Researcher: This site mixes exposed backbone, which needs hydrogen-bond partners, with tyrosine rings and scattered charges. How does a minibinder satisfy them all? The target is UniProt Q9VHN3.

Target sequence: MDPDDDLVLENEAEEIERLQLPEELKKPIDPEEEDERVARIEFNCSGCEMHEMVHYFGRKPPFALGVIYPEDNYVMRDPFQPPPPRWQSKPEYYIAMGTKCSICSKTVCKDPGCSFYYTASFCLPCGKEELKNWPPEAQARIRKQMSVSQGRQT

Starting binder: RPSETVIVIIVGDDPEELEEALEEIVEEAERMSQEVIIRAIDGRIIVLVRYLDERDAERIAELAEELAEELGVEVVVEIVEGLSEAEAFRLAWELLMELEEE

A model of the two together, with the target as the first chain:
Amino acid sequence: MDPDDDLVLENEAEEIERLQLPEELKKPIDPEEEDERVARIEFNCSGCEMHEMVHYFGRKPPFALGVIYPEDNYVMRDPFQPPPPRWQSKPEYYIAMGTKCSICSKTVCKDPGCSFYYTASFCLPCGKEELKNWPPEAQARIRKQMSVSQGRQT
Amino acid sequence: RPSETVIVIIVGDDPEELEEALEEIVEEAERMSQEVIIRAIDGRIIVLVRYLDERDAERIAELAEELAEELGVEVVVEIVEGLSEAEAFRLAWELLMELEEE
């Protein structure tokens, strides 16, 4: 694989071979723009059976310019909106799908029947175990939000 | 249910005042157990505080207005219902563009 375009310099070709890099890592990469639009991260909500492929997991999705989440989020590009032309600096539409529970690390969507947020995100089962550790006002709000079946009027 | 989002747009020339305003809003929202999402671009800060009831939404809006007077930053506050996160940021961006055209 020595005379082709990716290996135009003799010293660099020898250095690459000496480093023993895997050939899969050496393959020419098509334009990155097309690859960046492929959703490669699986999102399965443990609370509601939602399943989607998403583009990003983290706090600062690059296609949502300037956005900062308080914790890692599963974020996808909006499949129903074309990306803006690159010469425009308008932000792309996106959808924040969900997070990981801070206790059990199960993936949960943002539906209040699946998760809630108090300083961090929790799935409902883990949240029920953590309630005793929180201030009384927070406990009351979270119990109301969770729609707990205790026979209470809601 | 709790479905209100407070949009706070903060604009100013002094980064320290912007950061102080942002920190105060985030701290109050965290006392309410609410998730805060920030968008910061070149001296402009947009804060979304989501899934509030009416009382908490009004409290965040009042705090933002007090900080504007105290710190000398410009603030625009909007309380909305039924918008997705992305729709709320889009509205915030439109409001910001209108503010800066003047």
């Amino acid at each position: 694989m020595d005379p082709d375009d990716d290996l135009v310099l003799e010293n660099e070709a020898e250095e690459i071979e000496r480093l023993q890099l895997p050939e899969e890592l050496k393959k020419p990469i098509d334009p990155e723009e097309e690859d960046e639009r492929v959703a490669r991260i699986e999102f399965n909500c443990s609370g509601c059976e939602m399943h989607e492929m998403v583009h990003y997991f983290g706090r600062k999705p690059p296609f949502a310019l300037g956005v900062i989440y308080p914790e890692d989020n599963y974020v996808m590009r909006d499949p129903f909106q074309p990306p803006p032309p690159r010469w425009q600096s308008k932000p792309e539409y996106y959808i924040a799908m969900g997070t990981k529970c801070s206790i059990c690390s199960k993936t949960v969507c943002k539906d209040p029947g699946c998760s809630f947020y108090y300083t961090a995100s929790f799935c409902l089962p883990c949240g029920k175990e953590e309630l005793k550790n929180w201030p009384p006002e927070a406990q009351a709000r979270i119990r109301k939000q969770m729609s707990v079946s205790q026979g209470r009027q809601t | 249910r709790p479905s209100e989002t407070v949009i706070v747009i903060i604009v100013g020339d002094d980064p320290e005042e912007l950061e102080e305003a942002l920190e105060e809003i985030v701290e109050e929202a965290e006392r309410m157990s609410q998730e805060v999402i920030i968008r910061a671009i070149d001296g402009r800060i947009i804060v979304l505080v989501r899934y509030l009831d009416e009382r908490d939404a009004e409290r965040i809006a009042e705090l933002a207005e007090e900080l504007a007077e105290e710190l000398g930053v410009e603030v625009v506050v909007e309380i909305v219902e039924g918008l997705s996160e992305a729709e709320a940021f889009r509205l915030a961006w439109e409001l910001l563009m209108e503010l800066e055209e003047e």

Modeller: Its second strand pairs with a target loop, binder I38 and A40 making backbone hydrogen bonds to target I68 and G66. Its third helix meets target Y69, Y93 and Y94. All structures and binding effects here are computed, judged from a model's assessment of the interface rather than measured. Each variant is compared with the template, the best design so far.

Researcher: What does A86R do in the third helix?

Modeller: It is predicted to be neutral, so the template stays. Alanine grazes target Y94, whereas arginine forms a salt bridge with target D78. The binder shifts and gains other contacts, but its R39 leaves target G66.

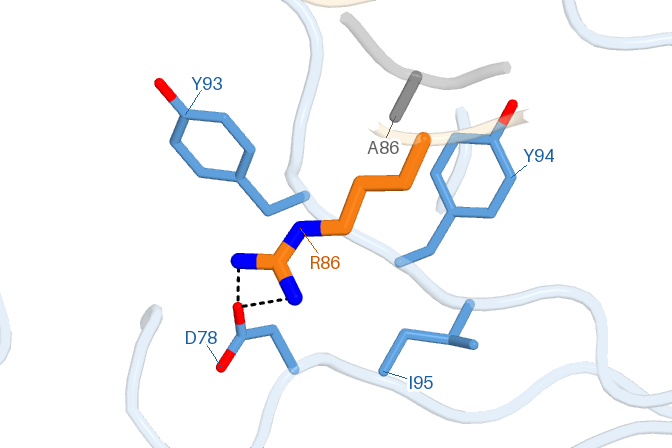
A86R near target D78 and Y94, with the old side chain gray, the new orange and target residues blue. These views use one predicted model apiece and draw its polar contacts as dashes; a bond that most other predictions lack is treated as absent in the text.

Researcher: And A86W?

Modeller: That ranks far lower. The binder can no longer be placed reliably, so contacts cannot explain why.

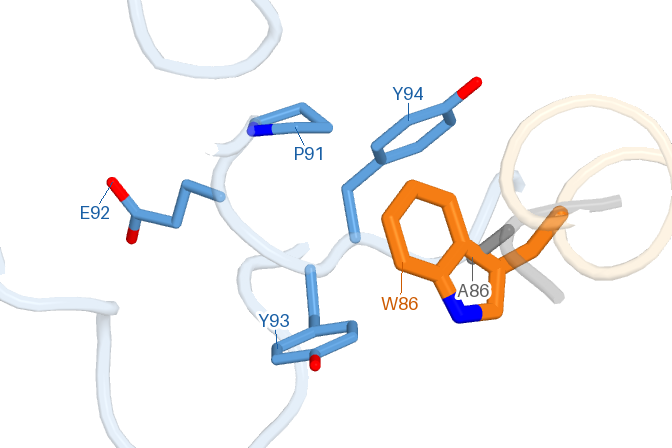
A86W beside target P91, Y93 and Y94.

Researcher: What about the smaller A86V?

Modeller: It is predicted to be strongly deleterious, again with an uncertain pose. Bulk alone seems an unlikely explanation, since arginine is tolerated.

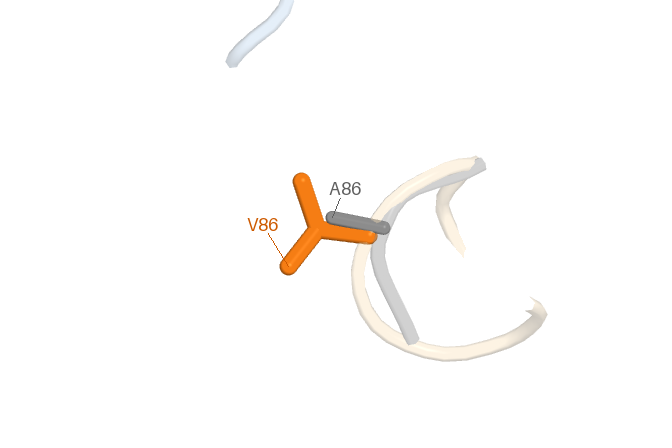
A86V, with the old binder laid onto the new pose.

Researcher: And A86Q?

Modeller: This variant ranks higher and becomes the template. The pose shifts, and glutamine lies against target Y94 and hydrogen-bonds to it. The position may suit a flexible side chain with a polar tip, which would fit all four replacements.

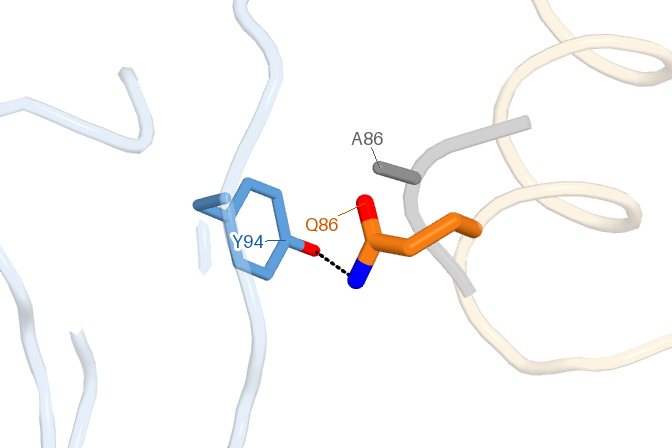
A86Q beside target Y94.

Researcher: How does M32F in the first helix fare with A40L in the pairing strand?

Modeller: Together they rank far lower. In the template, M32 only brushes target Y118 and R141, while A40 bonds to target G66. The variant has no dependable pose, and neither replacement can be blamed alone.

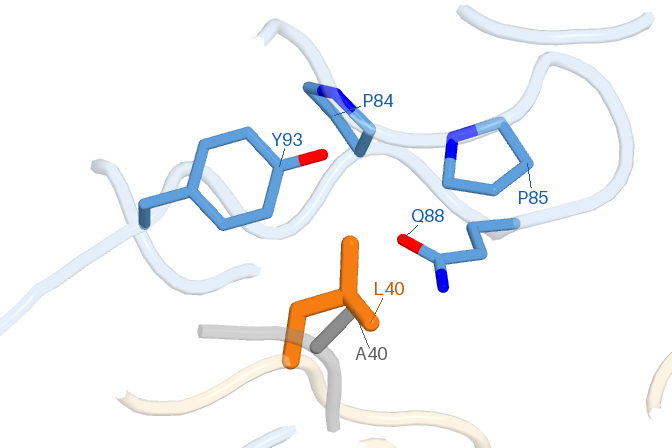
A40L with target P84, P85 and Y93, the old binder overlaid on the new pose.

Researcher: What about I38L with W93V?

Modeller: The pair is predicted to be highly deleterious. Binder I38 bonds to and rests against target I68, and W93, in the third helix, covers target P91. Leucine favors strands less and valine offers less surface, so both patches might weaken, but the new placement is too uncertain to tell.

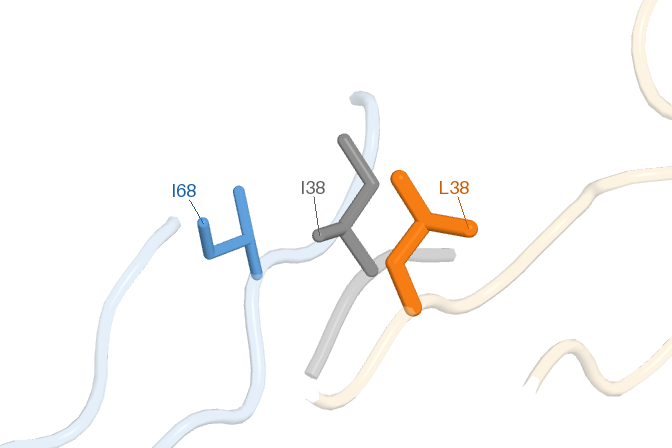
I38L beside target I68.

Researcher: And M32F with Q34E, in the loop before the pairing strand?

Modeller: Much lower in rank, with no trustworthy pose. Binder Q34 lightly touches target Y117 and R141, which explains little. Both variants containing M32F fare badly, though neither isolates it.

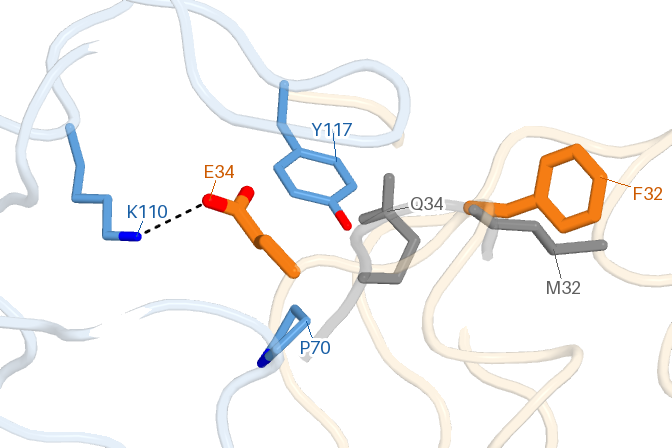
Q34E and M32F near target P70, K110 and Y117, the old binder overlaid on the new pose.

Researcher: What happens with M32L and Q34A?

Modeller: They are predicted to be strongly beneficial, and both enter the template. L32 makes no lasting target contact, A34 just brushes target Y117, and binder Y51 now settles against that ring. Trimming these side chains may help neighbors fit, but the credit belongs to the pair.

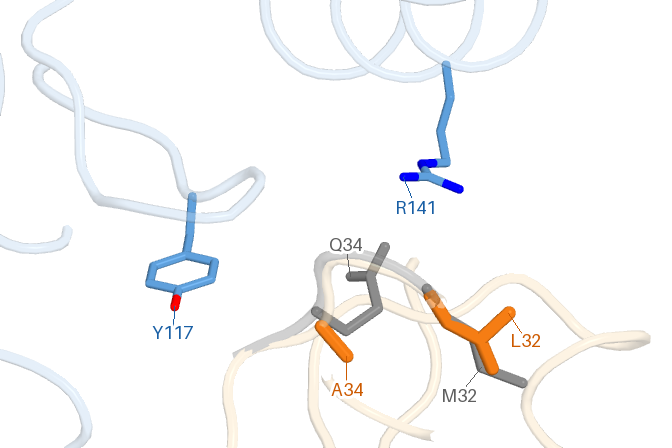
Q34A and M32L near target Y117 and R141.

Researcher: How about I37M in the pairing strand?

Modeller: It ranks far lower. Isoleucine sits against target Y69, while methionine leaves the pose unresolved. A side chain branched close to the backbone may help hold this strand in shape.

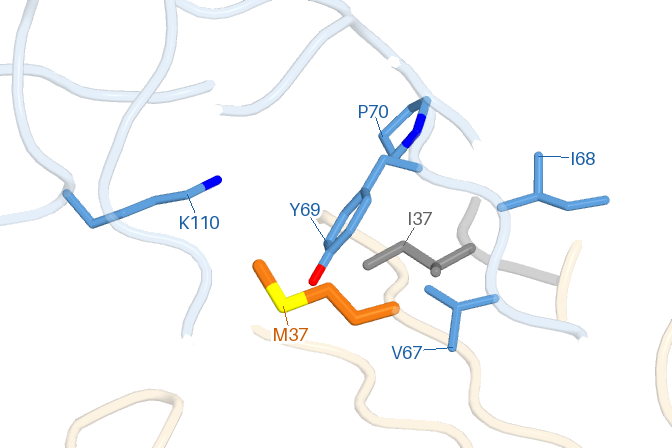
I37M near target V67, Y69 and P70.

Researcher: And A40L, D53Y and F89I together?

Modeller: The prediction is strongly deleterious, with no reliable placement. Beforehand, A40 pairs with target G66, while loop residue D53 and third-helix F89 only skim target R141 and Y94, respectively. A40L recurs in a poor variant, but again has company.

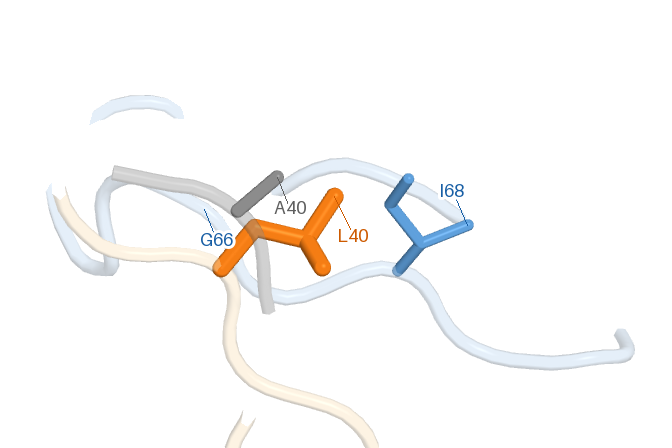
A40L beside target G66 and I68.

Researcher: What about L32M with E35D?

Modeller: That ranks far below the template. Binder E35, in the pairing strand, lies along target P70 and Y117 despite the like charge of nearby E71. Aspartate may be too short for that, but the pose is uncertain and the restored methionine could also matter.

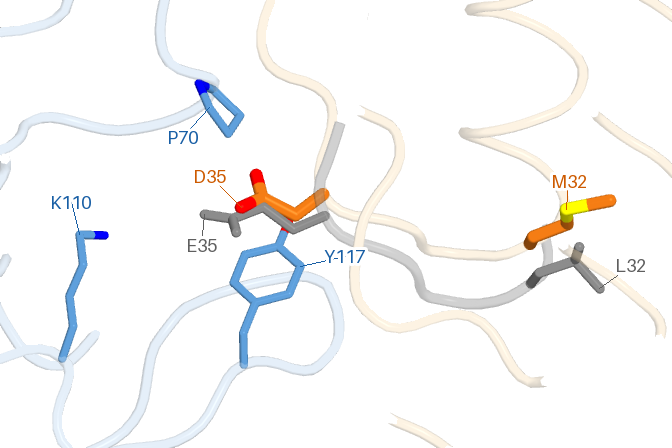
E35D and L32M near target P70, K110 and Y117.

Researcher: How do the loop replacements S3N and S33W fare with Y51L in the third strand?

Modeller: They rank slightly lower and are not kept. Tryptophan hydrogen-bonds to target Y118 and spreads over P135, E137, A138 and R141, but serine's hydrogen bonds to target T119 disappear. Leucine gives up target Y117, and N3 loses a faint contact with target Q145. The pose shifts, and binder E35 leaves target P70. The added contacts apparently fall short of repaying these losses.

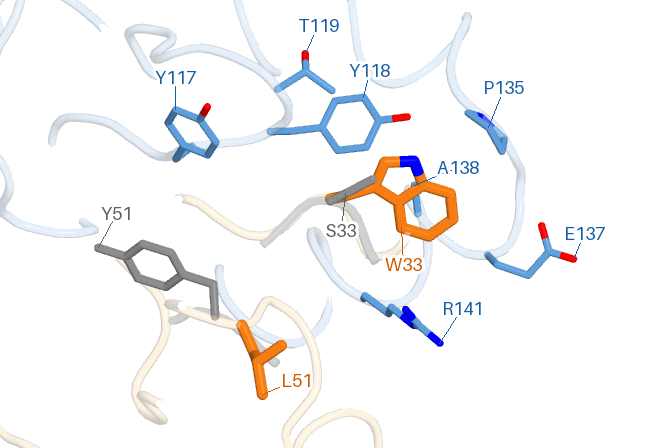
S33W and Y51L near target Y117, Y118, T119 and R141.

Researcher: And R1D at the binder's N-terminus, with S33G and A40K?

Modeller: This combination is predicted to be beneficial and becomes the template. Position 1 still has no stable target contact. G33 retains only the backbone bond to target T119, and K40 keeps the one to target G66. Binder I38 gains packing against target I68, while I41 loses it with target L65. These contacts don't reveal which replacement helps.

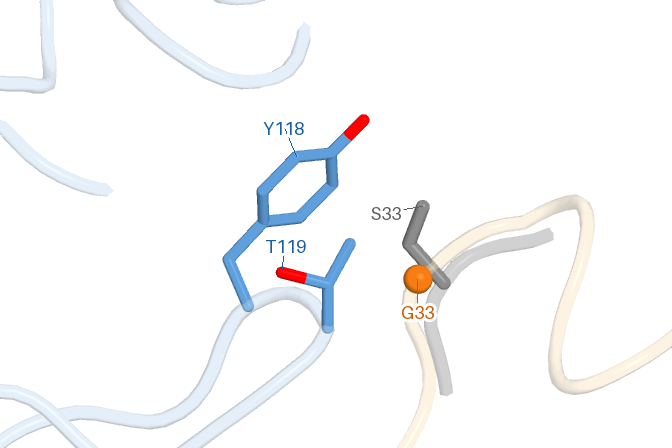
S33G beside target Y118 and T119.

Researcher: What does I37W do?

Modeller: It ranks lower, so isoleucine stays. Tryptophan reaches target V67 as well as Y69, but binder E35 loses its salt bridge to target K110, and binder R39 leaves target P91. As with methionine, losing isoleucine's compact, branched shape may unsettle the strand.

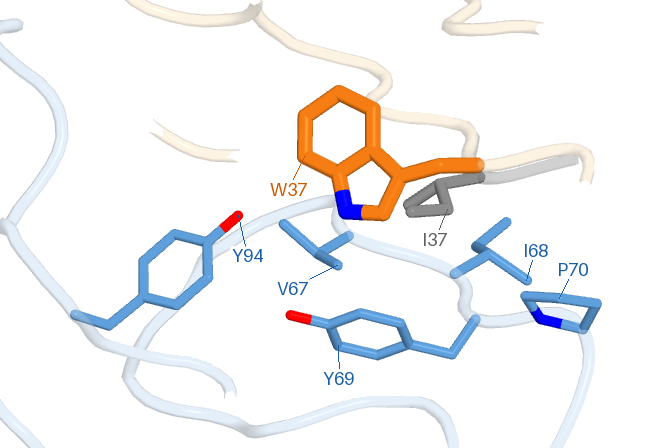
I37W near target V67 and Y69.

Researcher: Which design ranks highest overall?

Modeller: The one carrying R1D, M32L, S33G, Q34A, A40K and A86Q. It ranks far above the start, and its interface is confidently predicted.

Final binder: DPSETVIVIIVGDDPEELEEALEEIVEEAERLGAEVIIRKIDGRIIVLVRYLDERDAERIAELAEELAEELGVEVVVEIVEGLSEQEAFRLAWELLMELEEE

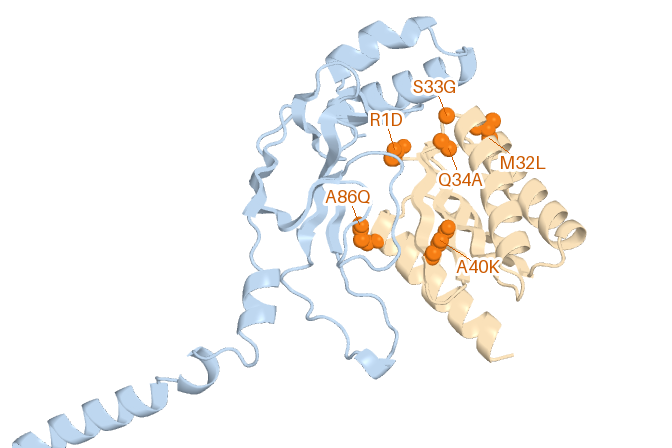
The final complex, with the target pale blue, the binder pale orange and side chains that differ from the start as orange spheres.

Researcher: So what does this target want from a binder?

Modeller: The predictions favor backbone pairing from binder positions 33, 38 and 40 to target T119, I68 and G66. Along the strand, they favor isoleucine at 37 against target Y69, with E35 reaching target K110 and R39 lying over target V67 and P91. In the third helix, glutamine is preferred at 86, against target Y94, while E85 hydrogen-bonds to target Y69 and Y94, R90 meets target Y93, and W93 covers target P91. Binder Y51 against target Y117 and a salt bridge from R55 to target E137 complete the interface.

Leucine at 32, small residues at 33 and 34, and lysine at 40 are supported only in combination. The predictions argue against valine or tryptophan at 86 and methionine or tryptophan at 37, and less certainly against phenylalanine at 32 or leucine at 40. They favor preserving the strand's fit over simply adding contact surface.